Substitutions in a minibinder against 6-carboxy-5,6,7,8-tetrahydropterin synthase

Target, bacterial 6-carboxy-5,6,7,8-tetrahydropterin synthase: MIIRKLFKAEVAHRVAMAYTARCQGVHGHSYKFEVFLTGETQDQAQMLMDFKLLKDKFNNFMDSFDHSLLVWEQDPALVEMAPKLNNRFMILPYNPTAEQMSRHIFQEAEAMGLPIKKVICHETETGYAEFDGSDPIRIDLTKVVFSKQILAEYK

Starting binder: GLEHLSPAGRAAQEEQNRNVAEFTDIITPMMRASFAEYRREHGEDADLYALEQKWLDILRGILDPADYALFLELYRERKAAAAQ

A model of the two together, with the target as the first chain:
Amino acid sequence: MIIRKLFKAEVAHRVAMAYTARCQGVHGHSYKFEVFLTGETQDQAQMLMDFKLLKDKFNNFMDSFDHSLLVWEQDPALVEMAPKLNNRFMILPYNPTAEQMSRHIFQEAEAMGLPIKKVICHETETGYAEFDGSDPIRIDLTKVVFSKQILAEYK
Amino acid sequence: GLEHLSPAGRAAQEEQNRNVAEFTDIITPMMRASFAEYRREHGEDADLYALEQKWLDILRGILDPADYALFLELYRERKAAAAQ
């Protein structure tokens, strides 16, 4: 049994290549995330489909992307500026591309003990990235910084 | 509105206003790049007004209300200056 949950986020970010070129950033402000979980039994499948048994933790994490400024730790202008404002931001140890975001979401679900199968991150109508955990490269989740405004919204 | 604040309150508000202005200068080129890319994808039929409103809605959710109000004022000033 595979169960799919859809999340949406309106995001502001600067992709590093656009930062150094003519600011020709990839579209990144309207994302859809498909999160696929595996169910081994009817009871697990019902729990996963209801998603209410996915603790507030995972929903809090997914909601962190919505109306947030995503800042790559190697973007010195935004790293300096974001904490100076009363704003929703995340500082990330990766360039916030669709590929890296899908990896990040997968790893957070895995760390929370969810039976995660794969994540698909849609950056445009036709542009998406998929991560299923087969690639051994991982981000360091301990380096992710959530602004106080995001954390204050957690249930 | 700064004339009704204590000296310490005025200094803090002036610092916050400078932070918002610096943020505006970082974000405005990102928005322009987004508009240019959207136009390349959709040609002269591109609805840049709708895209601009979407960006402003995102930023309204990112910033607190006072910071957003100042950002919007500065953004409009820079937009008007660039049109000349």

All structures and changes in binding described here were predicted by computation, and none was measured.

1. I58S changed a residue in the binder's second helix that lay against E10, on a target strand. Benchmarked against the starting design, the variant ranked far lower for predicted binding. It could not be placed reliably on the target. Serine is small and polar, so it probably left a gap where isoleucine had covered the strand.

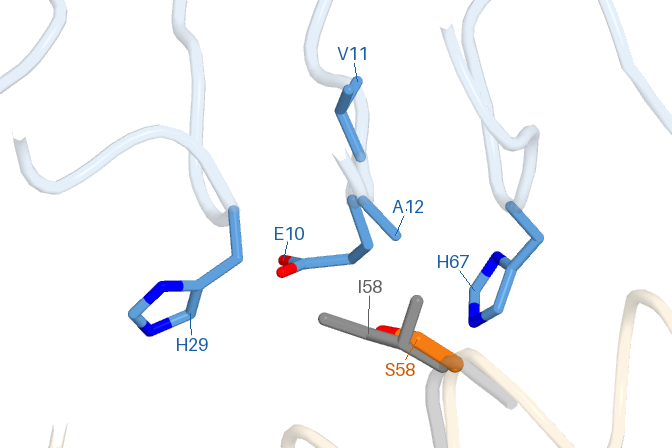
I58S laid onto the earlier pose near target E10, V11 and A12, with the old side chain gray, the new one orange and target residues blue. The close-ups each come from a single predicted structure, whose polar contacts are dashed; the discussion ignores those that don't recur across predictions.

2. I58Y replaced the same isoleucine, the one resting on target E10, with an aromatic residue. I'd call it a heavy loser for predicted binding. No dependable binding geometry emerged here either. With both a smaller and a larger side chain failing, my inference was that this spot needed a close, medium-sized aliphatic fit.

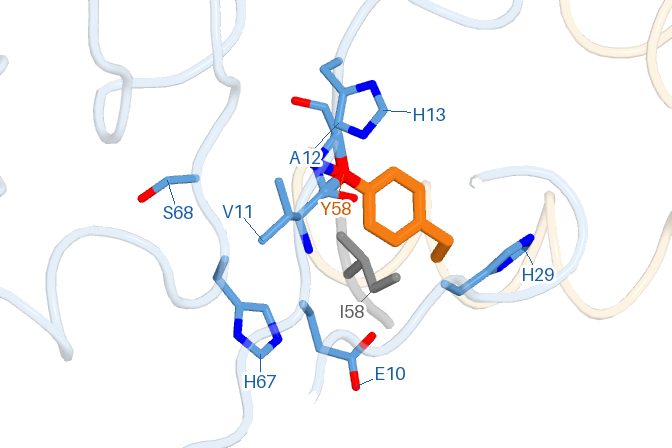
I58Y with target E10, V11, A12, H29 and H67.

3. F23M altered the binder's first helix, where the phenylalanine sat against target M81 and L85. According to the prediction, the variant bound far worse than the starting design. Its position on the target was uncertain. Methionine is also hydrophobic, but a flexible chain may be a poor stand-in for a broad, rigid ring over those two side chains.

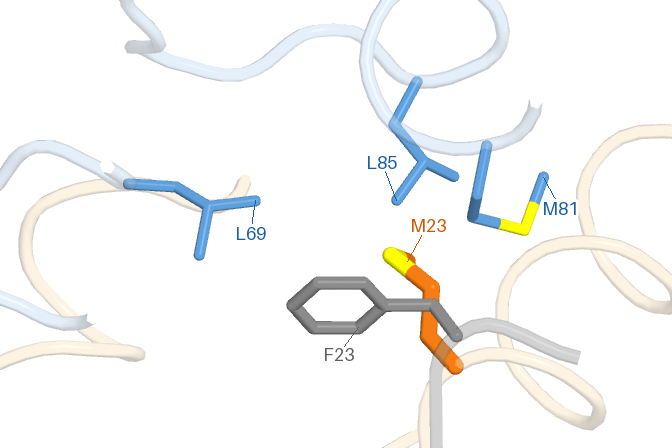
F23M laid onto the earlier pose, with target L69, M81 and L85.

4. I26Y was one turn further along the first helix, at another residue touching target M81. The variant probably bound about equally in the model, and it was not kept. The tyrosine retained M81 and also reached A77 and L78 on the same target helix. There seemed to be room for a ring here, though the wider contact brought no evident benefit.

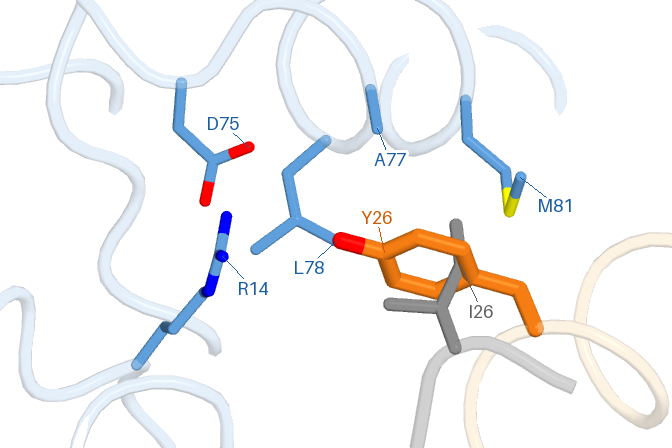
I26Y with target R14, A77, L78 and M81.

5. I62D changed a second-helix residue that nestled against target H67, S68 and L69 and made a backbone-to-backbone hydrogen bond with target R88. The computed effect on binding was strongly unfavorable. The model found no convincing arrangement for the complex. Burying a carboxylate in place of a hydrocarbon means stripping away its water, a cost this site probably could not repay.

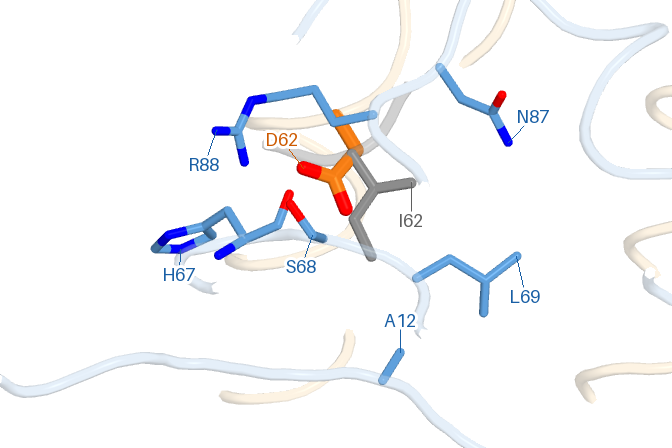
I62D laid onto the earlier pose, with target H67, S68, L69 and R88.

6. F23H put a different ring in place of the phenylalanine covering target M81 and L85. Set against the starting design, it ranked far lower for predicted binding. No trustworthy pose was obtained. Histidine is aromatic but smaller and polar, so this and F23M together suggested that the patch needed both a ring's shape and a nonpolar surface.

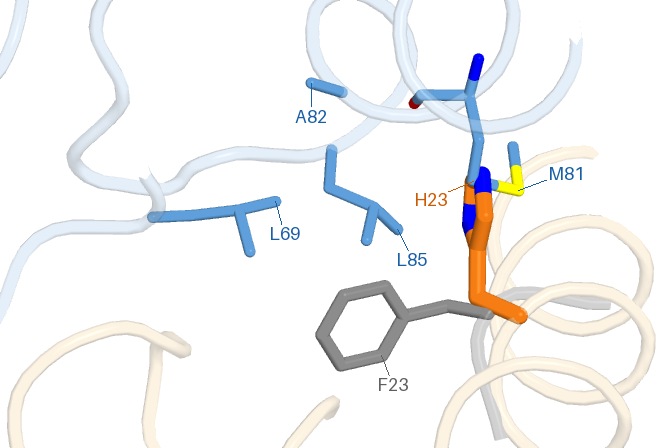
F23H laid onto the earlier pose, with target L69, M81, A82 and L85.

7. E22S shortened a first-helix glutamate that leaned on target M81. I'd count it a loser for modelled binding. The binder's placement became unclear. Serine lacks glutamate's reach and charge and is less comfortable in a helix, and any of these could have mattered.

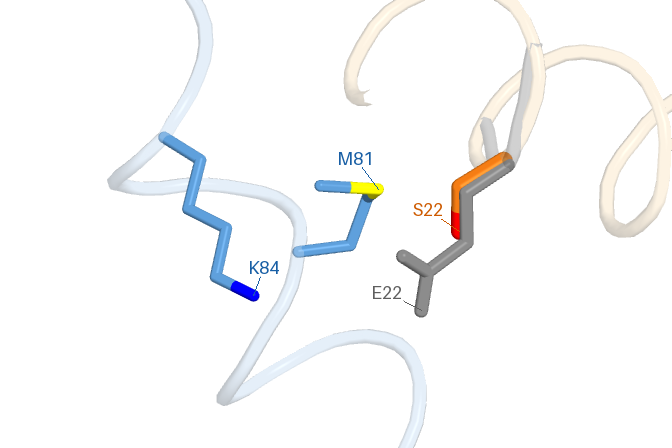
E22S laid onto the earlier pose, with target M81 and K84.

8. E22M exchanged that glutamate, with its contact to target M81, for a long uncharged side chain. The prediction had this variant binding far worse than the starting design, with no well-defined complex. Since length and hydrophobicity were not enough, the acidic group itself looked important, perhaps because target K84 was nearby.

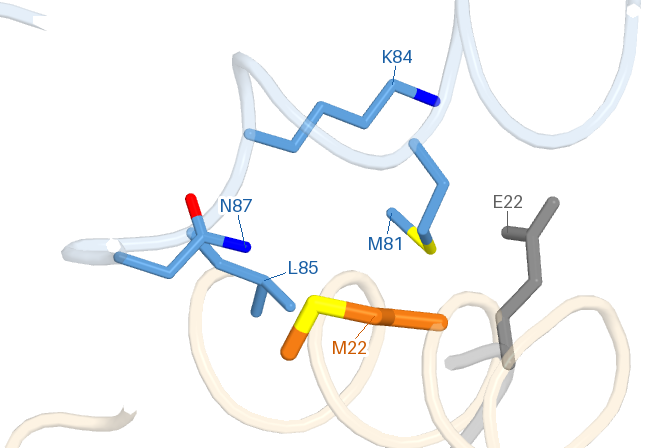
E22M laid onto the earlier pose, with target M81, K84 and L85.

9. G61H added a side chain in the second helix, where the glycine only grazed target H67 and R88. The variant probably bound worse, going by the calculation. It did not settle into a reliable pose. Glycine may have let the helix approach the target more closely than a bulky ring would allow.

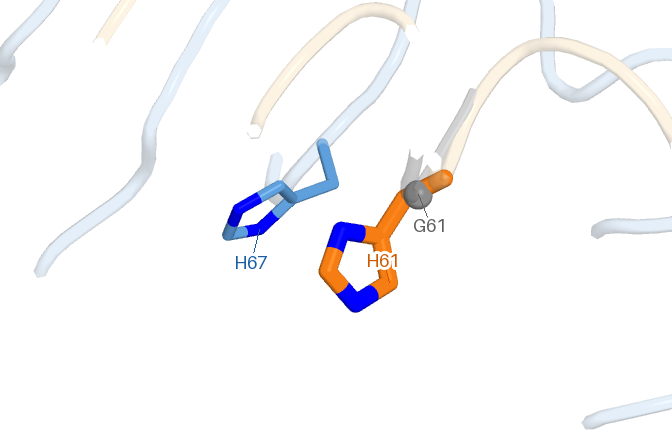
G61H with target H67.

10. M30N replaced a first-helix methionine that lay against R14 in a target loop. Its predicted effect on binding was very unfavorable, and the docking was left in doubt. Methionine can pack along the hydrocarbon stem of an arginine, and the shorter, polar asparagine presumably could not supply that contact.

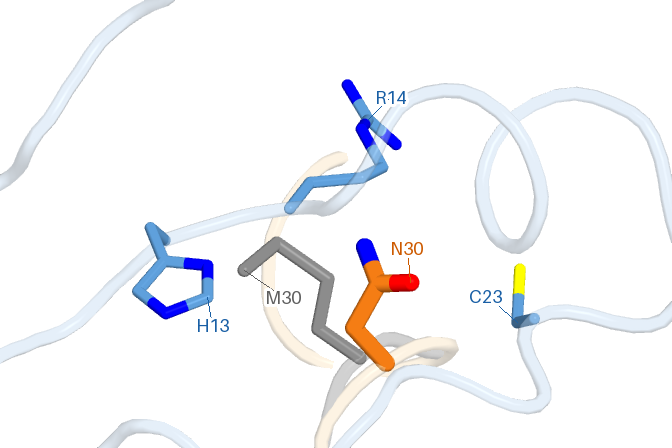
M30N laid onto the earlier pose, with target H13, R14 and C23.

11. I62V trimmed a single carbon from the residue that touched target H67, S68 and L69 and bonded through its backbone to target R88. Compared with the starting design, it ranked far higher for predicted binding and became the best design so far. Valine kept H67, S68 and the backbone bond but gave up L69. Elsewhere, binder S34 gained contact with target G25, and binder I58 with target V11. I suspect the smaller side chain let the binder seat more closely while staying nonpolar, which aspartate had not done.

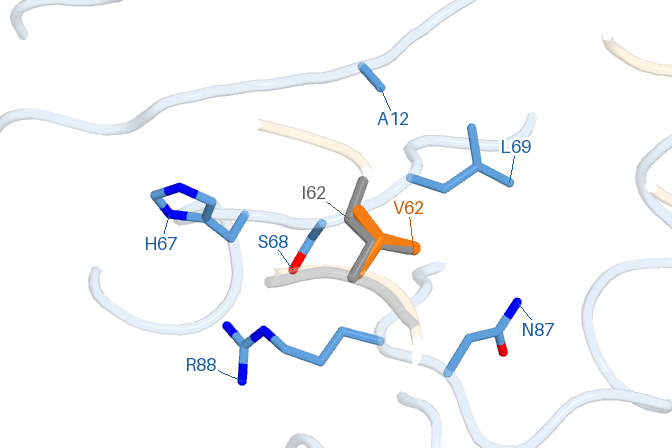
I62V with target H67, S68, L69, N87 and R88.

12. A50M, made on the I62V design, enlarged a second-helix residue that had no consistent contact with the target. I'd call it a winner for predicted binding, and it was carried forward. The methionine had no consistent contact either. However, binder I26 picked up target A77 and L78, and binder D57 formed a hydrogen bond to target H67. Binder I27 and M30 lost their contacts with target V26, including a backbone hydrogen bond from M30. The effect was presumably indirect, and these shifts did not reveal its cause.

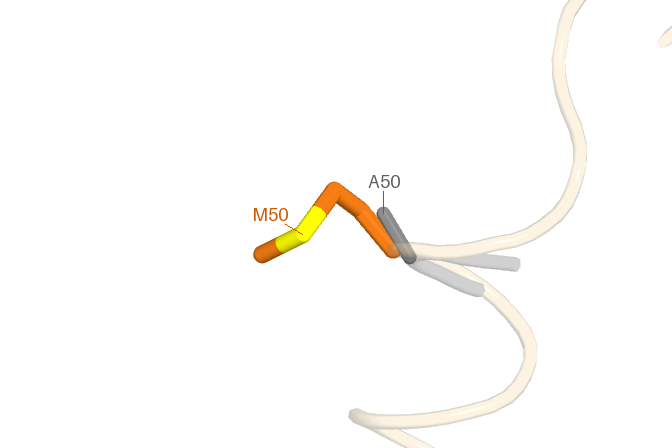
A50M, with no target residue close enough to be drawn.

13. N19Q, made on A50M/I62V, lengthened a first-helix asparagine that touched target M81 and K84 and hydrogen bonded to the K84 backbone. According to the prediction, it bound far worse than the best design so far. No credible pose was found. Glutamine carries the same amide one carbon further out, which probably put it out of register with the target backbone.

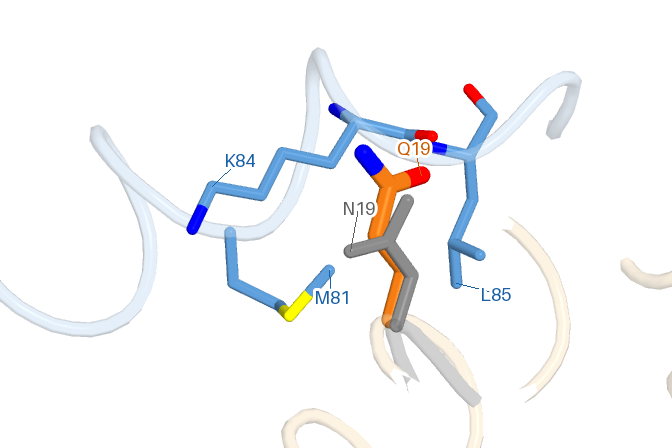
N19Q laid onto the earlier pose, with target M81, K84 and L85.

14. E37K reversed the charge of a first-helix residue that just brushed target A21, R22 and Q24. The variant probably bound about as well as the best design so far, by the model's estimate, and was set aside. Lysine lay against target V26, and binder A33 gained contact with target G25. Charge seemed to matter little beside this target loop.

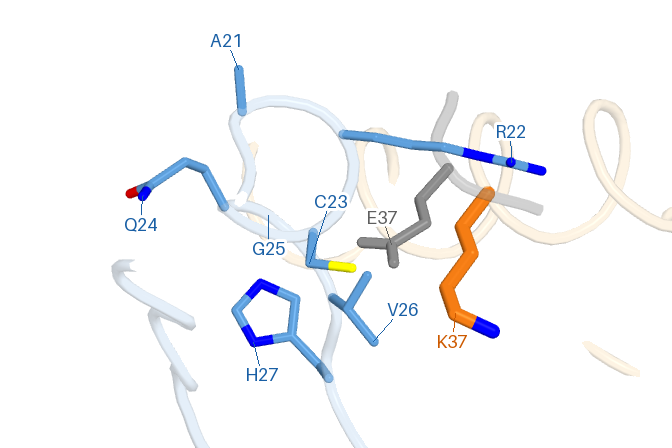
E37K with target A21, R22, Q24, G25 and V26.

15. E22I put a branched hydrophobic residue in place of the glutamate. In A50M/I62V, that glutamate touched target M81 and formed a salt bridge with target K84, despite the like charge of target E80 close by. The computed effect on binding was strongly unfavorable. The binder adopted a different pose, with I22 against target G28, H29 and S30. As with serine and methionine, I inferred that removing the acid undermined the original arrangement.

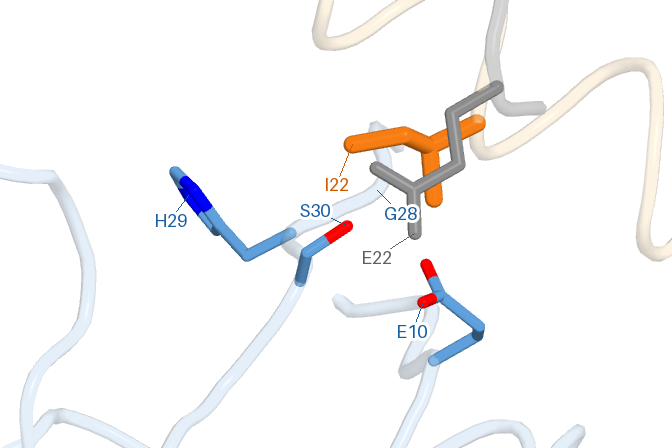
E22I with the old binder laid onto the new pose, showing target E10, G28, H29 and S30.

16. I58Y was tried on A50M/I62V, where the isoleucine contacted target E10, V11, A12 and H29. Benchmarked against the best design so far, it ranked far lower for predicted binding. Its pose was again unresolved. Trimming binder position 62, a turn away, apparently had not made room for a ring here.

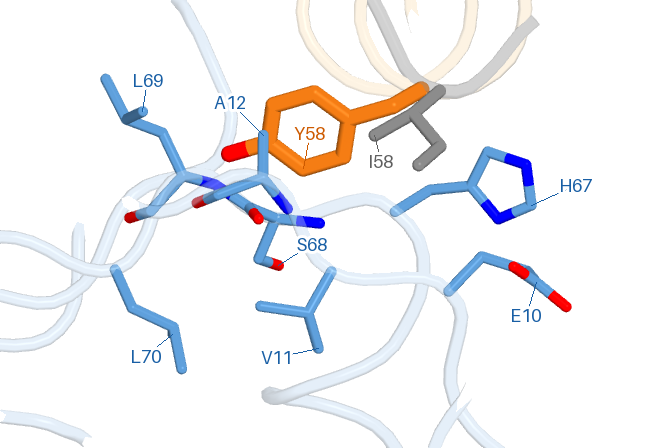
I58Y laid onto the earlier pose, with target E10, V11, A12 and H67.

17. E22S was also tried on A50M/I62V, replacing the glutamate that lay on target M81, near E80, and paired with K84. I'd call it a heavy loser for modelled binding, and the complex could not be modelled with confidence. Every replacement at this position lacked the negative charge and fared worse, which suggested that the attraction to K84 outweighed any repulsion from E80.

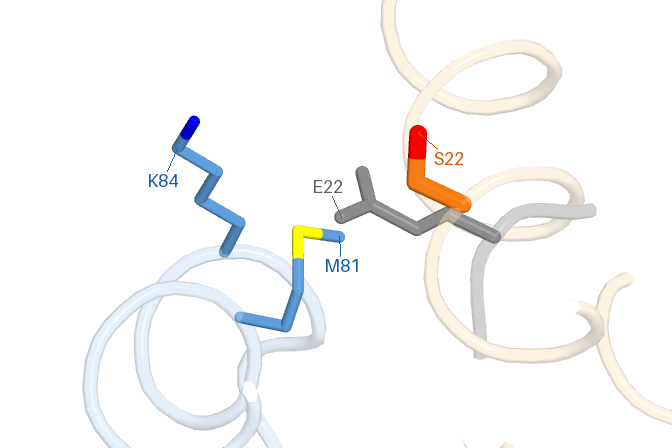
E22S with target M81 and K84.

18. E41L changed a glutamate late in the first helix that hydrogen bonded to target H27. The prediction had the variant binding better than the best design so far, so it was kept alongside A50M/I62V. Leucine gave up the hydrogen bond and only skimmed target Y19, T20 and A21, while binder N19 lost its contact with target M81. The contacts did not account for the gain. Leucine may have steadied the helix or spared the cost of partly burying a charge.

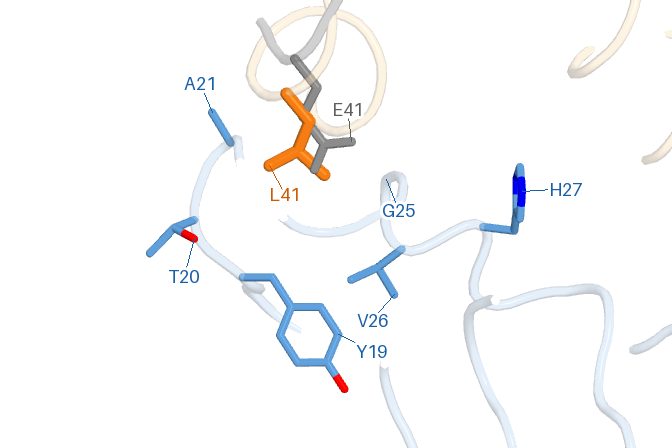
E41L with target Y19, T20, A21 and H27.

19. H42Y, made on E41L/A50M/I62V, replaced the neighboring histidine, which made only glancing contact with target Q24 and G25. The variant probably bound about equally in the calculation and was not adopted. Tyrosine hydrogen bonded to the backbone of target A21 and C23, lay against target R22, and both touched and hydrogen bonded to target H27. Binder E22 also no longer sat close to target E80. The new bonds may merely have replaced bonds to water.

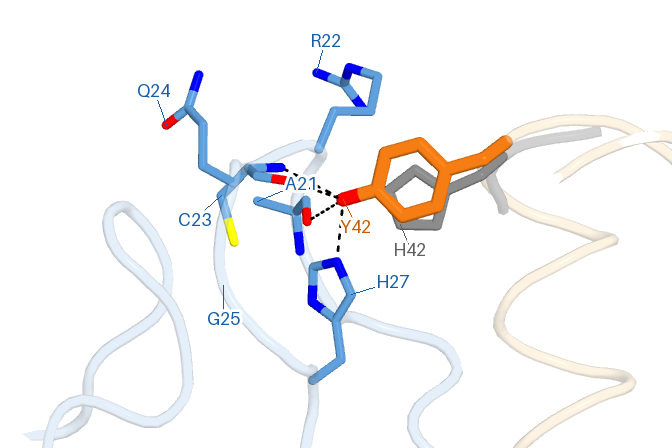
H42Y with target A21, R22, C23 and H27.

The best design overall was E41L/A50M/I62V, which ranked far above the start for predicted binding and had a confidently modelled interface.

Final binder: GLEHLSPAGRAAQEEQNRNVAEFTDIITPMMRASFAEYRRLHGEDADLYMLEQKWLDILRGVLDPADYALFLELYRERKAAAAQ

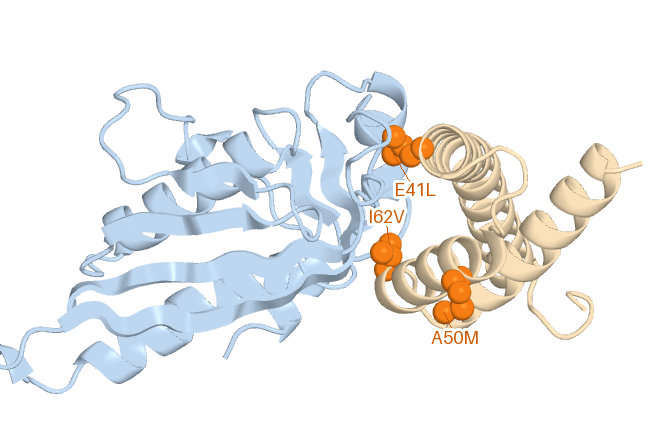
The whole final complex, with the target pale blue, the binder pale orange and the side chains that differ from the start as orange spheres.

For the binder's first helix, the predictions favored a close match to the target helix around M81. That meant a large nonpolar ring at binder F23 over target M81 and L85, a short amide at N19 for the backbone of target K84, and an acid at E22 for the K84 side chain. Binder I26 covered target A77, L78 and M81 and tolerated tyrosine, while M30 provided a long nonpolar chain against target H13, R14 and L78.

In the second helix, they favored compact aliphatic residues, with isoleucine at 58 against target E10, V11 and A12, and valine at 62 beside target S68 and N87, its backbone bonded to R88. Glycine was preferred to histidine at 61. Binder K54, W55, D57 and D64 also engaged target E10, H29, H67 and N86, respectively, but were never varied. Leucine at 41 and methionine at 50 were favored despite little or no direct contact.

The predictions argued against small or polar replacements for binder F23, M30, I58 or V62, against extra bulk at 19, 58 or 61, and against removing the charge at 22. Adding contacts at 26, 37 or 42 did little for predicted binding, whereas the largest gain came from making an already packed side chain slightly smaller.